Side-chain changes in a minibinder against a Symploca acyl carrier protein

The binder covers a largely helical surface on an acyl carrier protein from an unclassified Symploca. Leucines and other nonpolar residues lie there among charged side chains, next to a loop with accessible backbone groups. The binder, 85 residues long, meets this surface with two helices. All structures and effects on binding described here are computed, and none is measured.

Target sequence, possibly one domain of the protein: MEIKATNTSILTESDRQKLLSMIRESVEDIEDIKNLDFDEETSLRGLPGFDSLKMLKFLSKVEMEFFITLGLESLLHIHTLADLYAAVAKAQEEALARQSSRA

Starting binder sequence: SEKEELILKEMKEEAKNLQKMYKIWKKLIFLDVIENAIEENGEGAFEEELIKKAEKTMKKKGKEAKKVFKKMFKERMKRIVLRYQ

A model of the two together, with the target as the first chain:
């Protein structure tokens, strides 16, 4: 049993699995790859068919599914799965902070 | 009203950010097309026929990217308005 000691991502396990599901949908045309385990060092652009247009479409879907805004910094810093986790977690924290300040 | 002025200010700032994102993503998409053409055809990738094919592909993918950005624009503007309600 491995302890998840790293706090590089603040996401819940459910949110991580949702992101992984969305990635797998993006590469579903390749049977062998949909059974591979992704780790946090996996390059998103290195996935089959995951060119810049696919990445743009994917990030737009992530914004909609998670009700977040990914800024220009996300454009420059999302290279790996870990980068994606961190960007989504940060955007969720920013969204929650806006809700709390309005209370 | 003061609320309306804040909403417009945020919308202008976000539109500027989206325009920058659009230019960057369009360039990345076009670079992918050029790189694929070179990988498929080597030094011959810039012959006239292959350049025209690449331009067609860039135009098609550019339209797809524009659709994504139009959708993002509408959603982000909607979220700005909702924050002041």
């Amino acid at each position: 049993m491995e302890i998840k000691a790293t706090n590089t991502s603040i996401l819940t396990e459910s949110d991580r699995q949702k992101l992984l599901s969305m990635i797998r949908e993006s590469v579903e045309d390749i049977e062998d790859i949909k059974n591979l385990d992704f780790d946090e060092e996996t390059s998103l652009r290195g996935l089959p068919g995951f060119d810049s247009l696919k990445m743009l479409k994917f990030l737009s879907k992530v914004e909609m599914e998670f009700f977040i805004t990914l800024g220009l910094e996300s454009l420059l810093h999302i290279h790996t799965l870990a980068d994606l986790y961190a960007a989504v977690a940060k955007a969720q924290e920013e969204a929650l902070a806006r809700q709390s300040s309005r209370a | 009203s003061e609320k309306e002025e804040l909403i417009l200010k945020e919308m202008k700032e976000e539109a500027k950010n989206l325009q920058k994102m659009y230019k960057i993503w369009k360039k990345l998409i076009f670079l992918d097309v050029i790189e694929n053409a070179i990988e498929e055809n080597g030094e011959g990738a810039f012959e006239e026929e292959l350049i025209k094919k690449a331009e067609k592909t860039m135009k098609k993918k550019g339209k797809e990217a524009k659709k994504v950005f139009k959708k993002m624009f509408k959603e982000r503007m909607k979220r700005i308005v909702l924050r002041y309600q």

Each variant is made from the best design so far, called the incumbent, and compared with it. Changed residues always belong to the binder, and the residues they contact belong to the target.

The first variant is Arg79→Lys, in the second helix. The arginine hydrogen-bonds to the backbone of target Glu63 and Ile68 and rests against Phe67. Relative to the starting design, the change greatly weakens the predicted association, and no reliable bound arrangement emerges. Lysine keeps the charge but lacks the broad guanidinium group that can bridge backbone oxygens, so charge alone seems insufficient in this design.

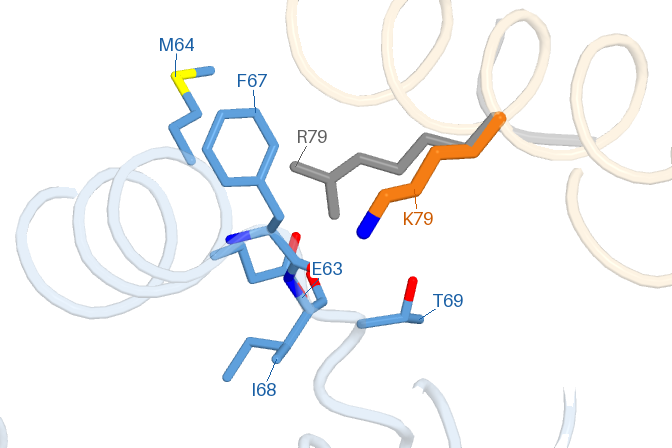
Arg79→Lys laid onto the earlier pose near target Glu63, Phe67 and Ile68, with the old side chain gray, the new one orange and target residues blue. In every panel, a dashed line is a polar contact in that particular model; some don't hold up in repeat predictions, and the text doesn't count them.

Asp32→Thr alters a first-helix residue that forms a salt bridge with target Arg45 and hydrogen-bonds to the side chain and backbone of Ser52, while lying close to the like-charged Asp51. If this change is made, predicted binding is far poorer. The model cannot place the binder with confidence. A short, neutral threonine probably cannot replace a carboxylate that serves both the arginine and the serine.

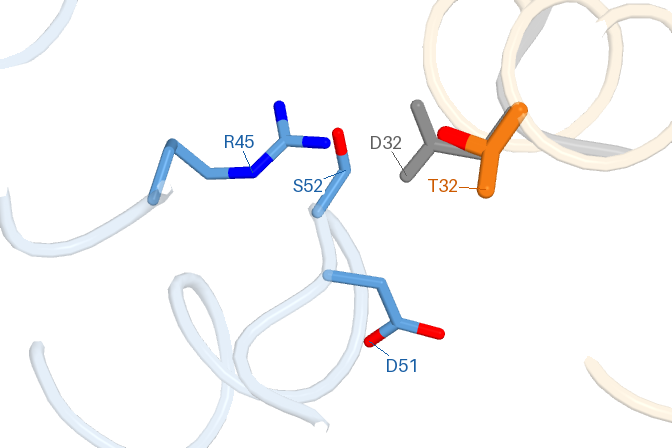
Asp32→Thr laid onto the earlier pose, with target Arg45, Asp51 and Ser52.

Arg83→Gln lies near the binder's C-terminus, where the arginine packs against target Arg98 despite their like charges and makes a backbone hydrogen bond with Arg102. The variant is expected to keep the affinity of the incumbent. Glutamine only grazes Arg102, so relief of repulsion may be offset by lost contact.

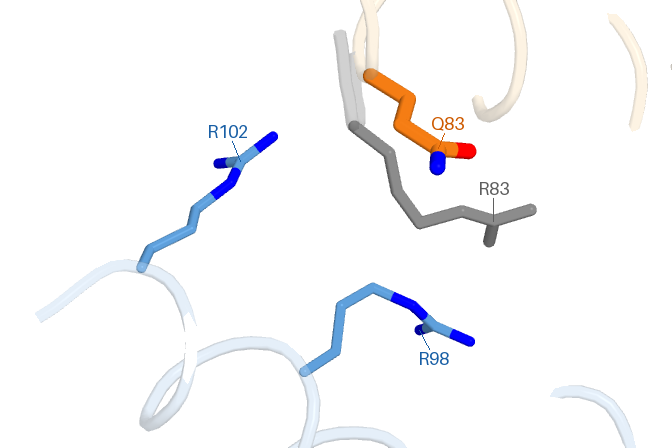
Arg83→Gln with target Arg98 and Arg102.

Glu75→Phe/Arg83→Ala combines another replacement of that arginine with a change at a second-helix glutamate that has no steady target contact. The pair is modeled to enhance binding, and this variant becomes the incumbent. Phe75 packs against target Glu63, Met64 and Phe67, while Ala83 hardly reaches Arg102. Binder Glu10 gains a salt bridge with target Arg98. Binder Arg79 trades its backbone hydrogen bonds to Glu63 and Ile68 for one to Phe67, and Trp25 loses contact with target Met55. Covering a nonpolar patch with an aromatic ring is a plausible source of the gain, although this comparison cannot separate the two changes.

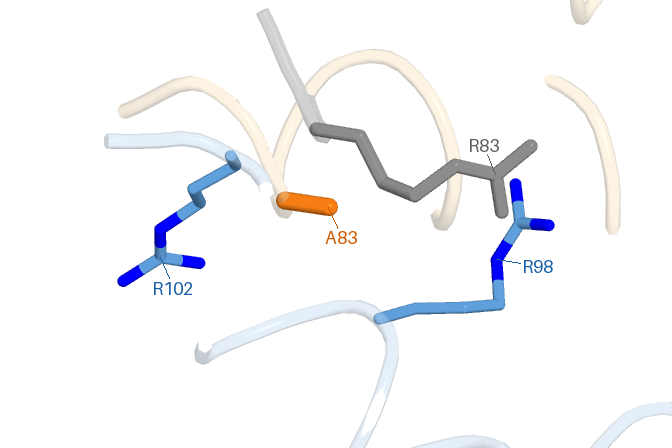
Arg83→Ala with target Arg98 and Arg102.

In Leu28→Met/Lys71→Gln, the original leucine just brushes target Ser52 and the lysine lies against Met64. On this prediction, the pair makes binding no different. Both new residues reproduce the old contacts, presumably because methionine remains peripheral and glutamine, like lysine, offers methylene groups to Met64.

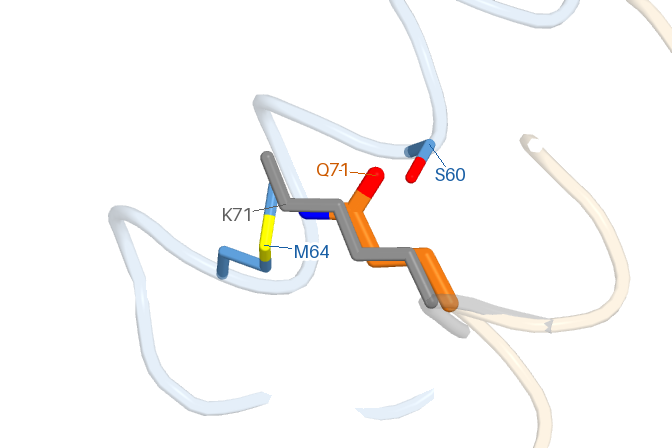
Lys71→Gln with target Ser60 and Met64.

Asp32→Pro/Met72→Phe replaces the aspartate that engages target Arg45 and Ser52, together with a methionine that packs against Ser60. Following these changes, the target is predicted to be bound far worse than by the incumbent. No dependable complex is obtained. Proline removes the carboxylate and can distort a helix, which may be enough to explain the result; the effect of the phenylalanine remains unknown.

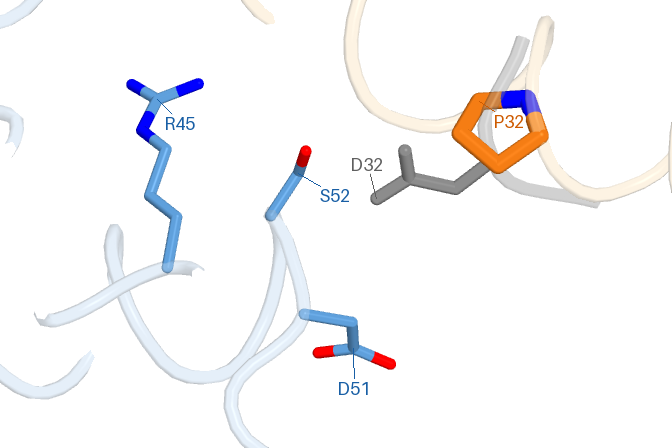
Asp32→Pro with target Arg45, Asp51 and Ser52.

Ala65→Val enlarges a second-helix residue that is only marginally in contact with target Leu53 and Leu56. The change does not alter the predicted association. Valine remains just as marginal, so its added methyl groups apparently bury little surface. Binder Arg79 regains its hydrogen bond to the backbone of target Ile68, without evident benefit.

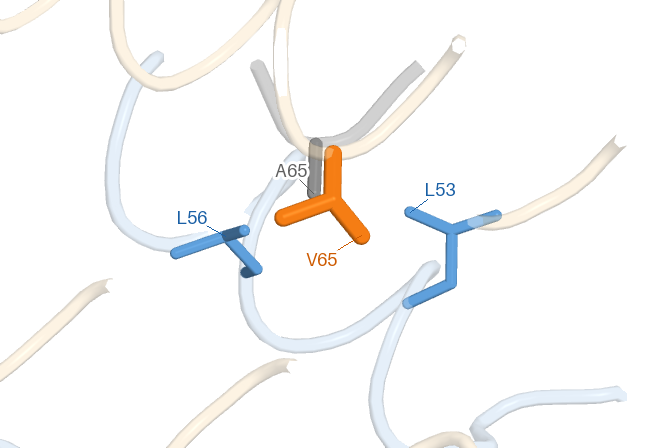
Ala65→Val with target Leu53 and Leu56.

Ile24→Leu reshapes a first-helix side chain that packs against target Leu72 and Leu76. With this change, binding is likely to be comparable in the model. Leucine keeps only the Leu76 contact, and the Arg79 bond to target Ile68 reappears. This edge of the leucine patch seems to accept either branching pattern.

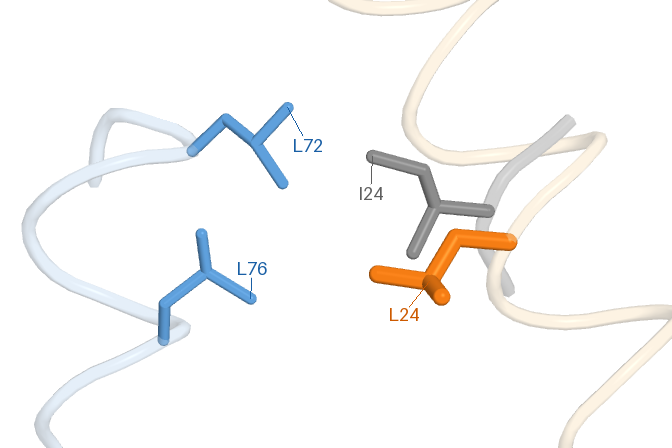
Ile24→Leu with target Leu72 and Leu76.

Ala83→Arg restores the starting residue where alanine scarcely touches target Arg102, leaving Phe75 as the only difference from the starting design. The variant is predicted to retain the incumbent's affinity. Arginine again lies against the like-charged Arg98, and Arg79 again bonds to target Ile68. Because the alanine proves dispensable, the earlier gain can reasonably be assigned to Glu75→Phe.

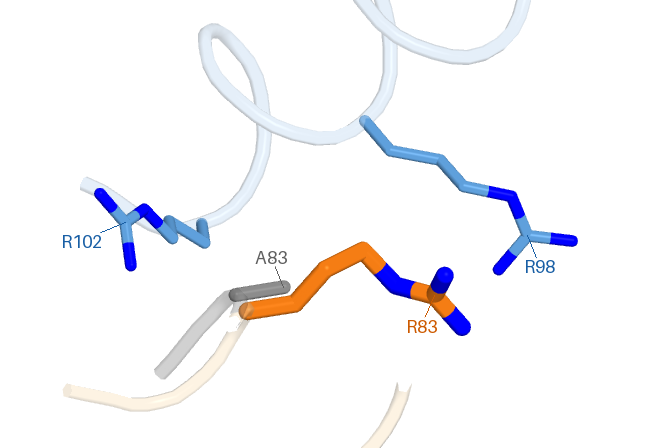
Ala83→Arg with target Arg98 and Arg102.

Lys71→Glu reverses the charge of the residue lying against target Met64. As modeled, it appears to leave binding unaffected. Glutamate makes no steady contact with the target. With lysine, glutamine and glutamate all tolerated, neither the charge nor the packing at this position seems to contribute much.

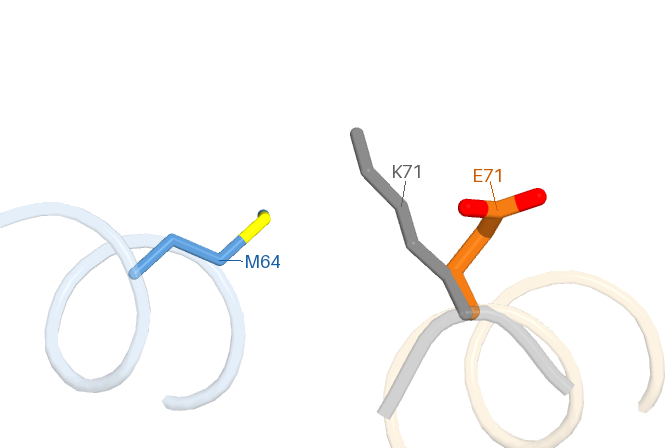
Lys71→Glu with target Met64.

Trp25→Tyr changes a large first-helix residue that packs against target Ser52, Leu56 and Leu75 and hydrogen-bonds to the Ser52 backbone. On this prediction, the change would make binding no different. Tyrosine retains only the Leu56 contact. The reduced contacts do not explain the unchanged outcome, but they suggest that the indole and its hydrogen bond are not essential.

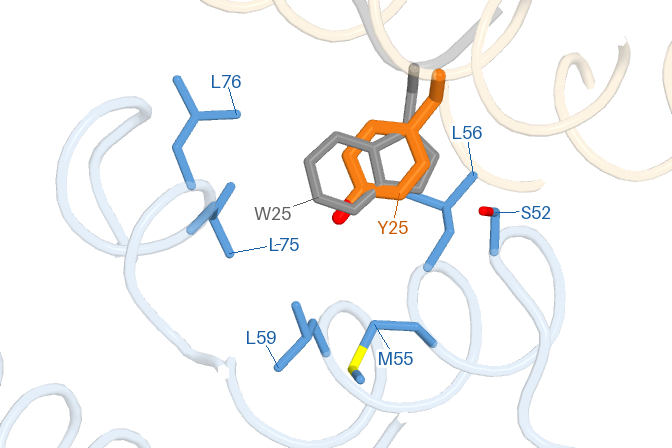
Trp25→Tyr with target Ser52, Leu56 and Leu75 and their neighbors.

Asp32→Pro/Phe69→Arg alters the partner of target Arg45 and Ser52 along with a second-helix phenylalanine that rests on Leu56. After these changes, the target is expected to be bound much less well. The binder again has no credible placement. A charge beside Leu56 could be unfavorable, but the arginine cannot be judged separately, since every variant lacking Asp32 has fared similarly.

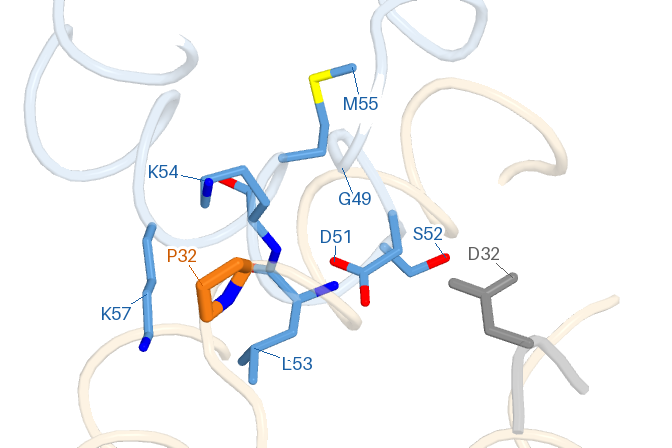
Asp32→Pro laid onto the earlier pose, with target Asp51, Ser52, Leu53 and nearby residues.

Tyr84→Phe removes the hydroxyl from a residue that makes only glancing contact with target Arg102. Relative to the incumbent, the computed association is unaltered. The phenylalanine packs against Arg102, but a contact between the ends of both chains is probably too exposed to add much.

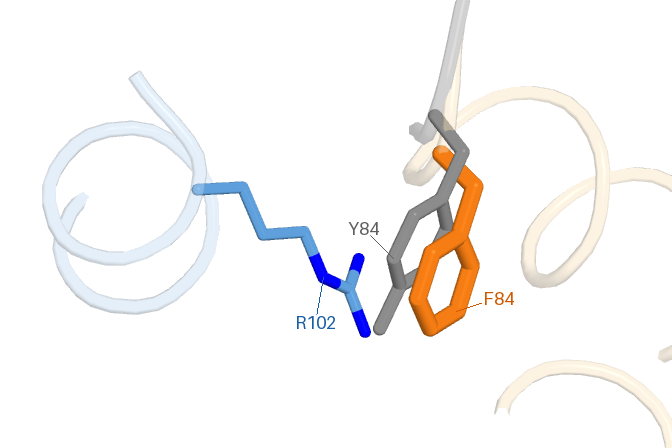
Tyr84→Phe with target Arg102.

Leu28→Thr puts a smaller, polar residue where leucine skims target Ser52. If it is made, predicted binding is comparable. Threonine touches Ser52 just as lightly, while binder Trp25 recovers its contact with target Met55 and Asp32 is no longer close to Asp51. Together with the methionine variant, this suggests that position 28 is permissive in this incumbent.

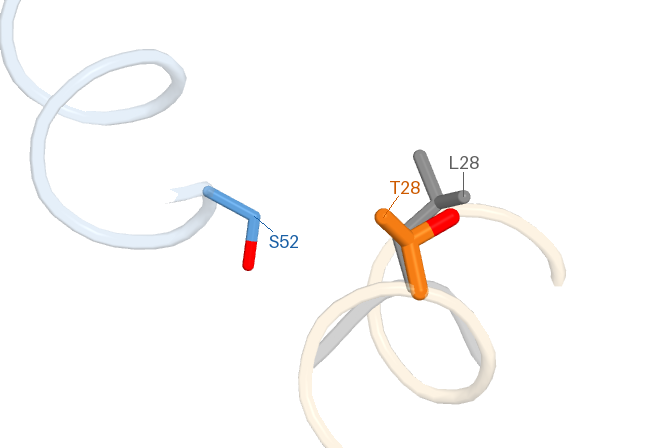
Leu28→Thr with target Ser52.

Met72→Asn/Arg76→Gln changes two neighbors on the second helix. The methionine packs against target Ser60, and the arginine forms a salt bridge with Glu63, lies against Thr69 and hydrogen-bonds to the Leu70 backbone. The variant is expected to hold the incumbent's affinity. Asn72 hydrogen-bonds to Ser60 and Glu63, while Gln76 bonds to the Ile68 backbone and stays against Thr69. Among other shifts, binder Glu14 gains a hydrogen bond to target Thr69, and binder Trp25 and Arg79 lose their bonds to the backbone of Ser52 and Phe67, respectively. The new polar contacts may compensate for the lost salt bridge, although neither change is tested alone.

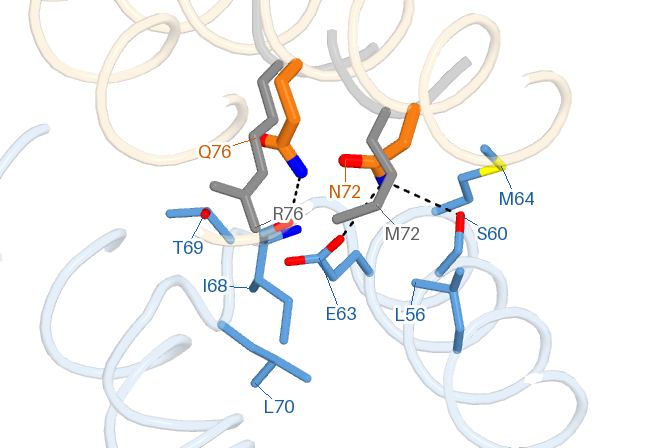
Met72→Asn/Arg76→Gln with target Ser60, Glu63, Ile68, Thr69 and Leu70.

Glu14→Arg/Arg79→Tyr involves both helices. The glutamate is barely in reach of target Thr69, whereas the arginine packs against Phe67 and Ile68 and hydrogen-bonds to Thr69 and the Phe67 backbone. The pair is modeled to impair binding. Arg14 bonds to Thr69 but approaches the like-charged Arg98, and Tyr79 lies along Phe67, Ile68 and Thr69 without hydrogen bonds. Binder Leu82 gains contact with target Phe67, while Trp25 loses Leu75. Repulsion, a poorly fitting ring or both could be responsible.

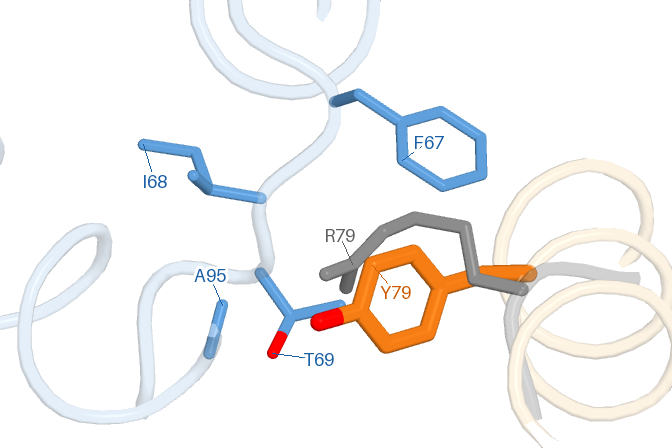
Arg79→Tyr with target Phe67, Ile68, Thr69 and Ala95.

Arg79→Met replaces the same loop-binding arginine with a flexible, uncharged side chain. On this prediction, binding would be no different. Methionine keeps only the packing against target Phe67, so the arginine's hydrogen bonds appear dispensable in this incumbent. The contacts do not explain the contrast with lysine. That variant lacked Phe75, which may now help secure this region, or the lysine's charge may have been poorly accommodated.

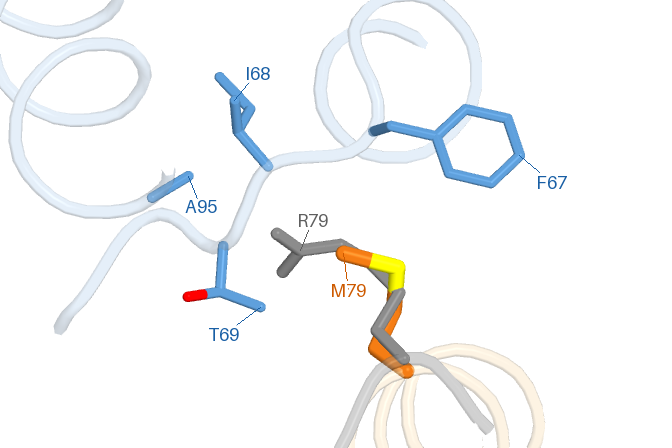
Arg79→Met with target Phe67, Ile68, Thr69 and Ala95.

Val68→Ile lengthens a second-helix residue that packs against target Leu56 and Lys57. Following the change, the target is predicted to be bound as well as by the incumbent. Isoleucine has the same partners, so the site seems to have room for an extra carbon without rewarding it. Binder Leu82 gains contact with target Phe67, and the backbone of Gln85 bonds to target Arg102, to no evident effect.

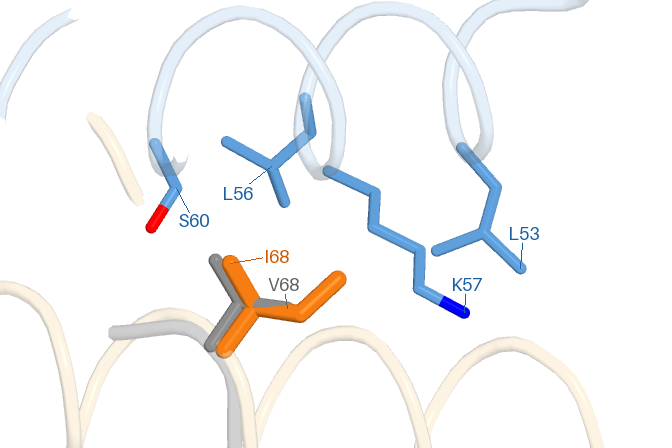
Val68→Ile with target Leu53, Leu56, Lys57 and Ser60.

Trp25→Met replaces the indole that lies against target Ser52, Leu56 and Leu75 and bonds to the Ser52 backbone. Relative to the incumbent, the change strengthens the predicted association, and it is carried forward. Methionine gives up the hydrogen bond but keeps all three packing partners, which tyrosine did not. Binder Met21 exchanges target Leu75 for Gly71, Leu28 now reaches Leu75, and Arg79 bonds to the Ile68 backbone. Binder Ile29 and Arg76 lose their packing on Leu53 and Thr69, respectively. A slender, flexible side chain may follow this leucine-lined surface better than a rigid ring and allow the helix to settle differently.

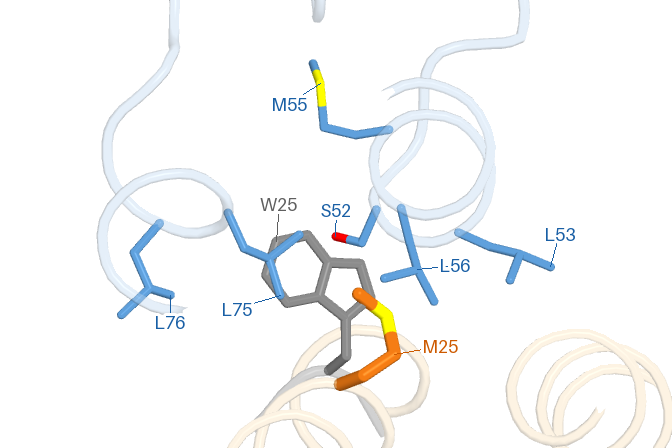
Trp25→Met with target Ser52, Leu56 and Leu75 and their neighbors.

The best design overall is Trp25→Met/Glu75→Phe/Arg83→Ala. It is predicted to bind better than the starting design, and its interface is modeled with confidence.

Final binder sequence: SEKEELILKEMKEEAKNLQKMYKIMKKLIFLDVIENAIEENGEGAFEEELIKKAEKTMKKKGKEAKKVFKKMFKFRMKRIVLAYQ

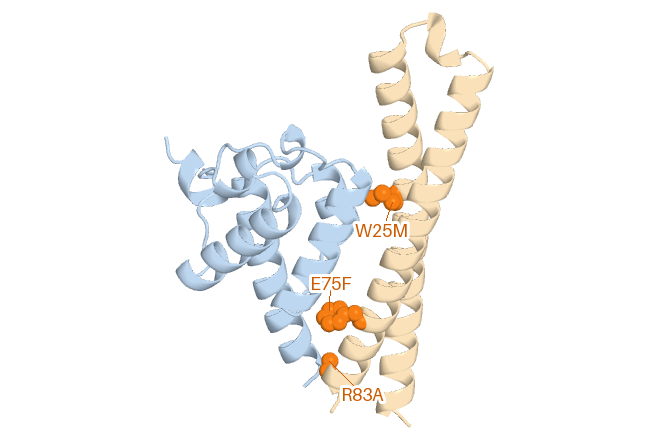
The final complex, with the target pale blue, the binder pale orange and the side chains that differ from the start as orange spheres.

The predictions favor a binder that combines a polar anchor with packing on two nonpolar patches. The anchor is Asp32, whose carboxylate meets target Arg45 and Ser52. On the patch formed by target Leu56 and Leu75, a flexible methionine at binder position 25 is preferred to tryptophan or tyrosine, with Met21, Ile24, Leu28, Val68 and Phe69 supplying nonpolar contacts around it. On the patch formed by target Met64 and Phe67, position 75 favors phenylalanine over glutamate. Beside it, position 79 accepts arginine or, with Phe75 present, methionine against Phe67.

Binder positions 72 and 76 can face target Ser60, Glu63 and the adjoining loop with either methionine and arginine or a pair of amides. Salt bridges from binder Lys61 to target Asp51, Glu64 to Lys57, and Glu10 to Arg98 and Arg102 complete the rim, although their value is untested. The changes tried at positions 24, 28, 65, 68, 71, 83 and 84 make little predicted difference. The predictions disfavor replacing Asp32, placing lysine at position 79 (tested only in the starting design), and combining Arg14 with Tyr79.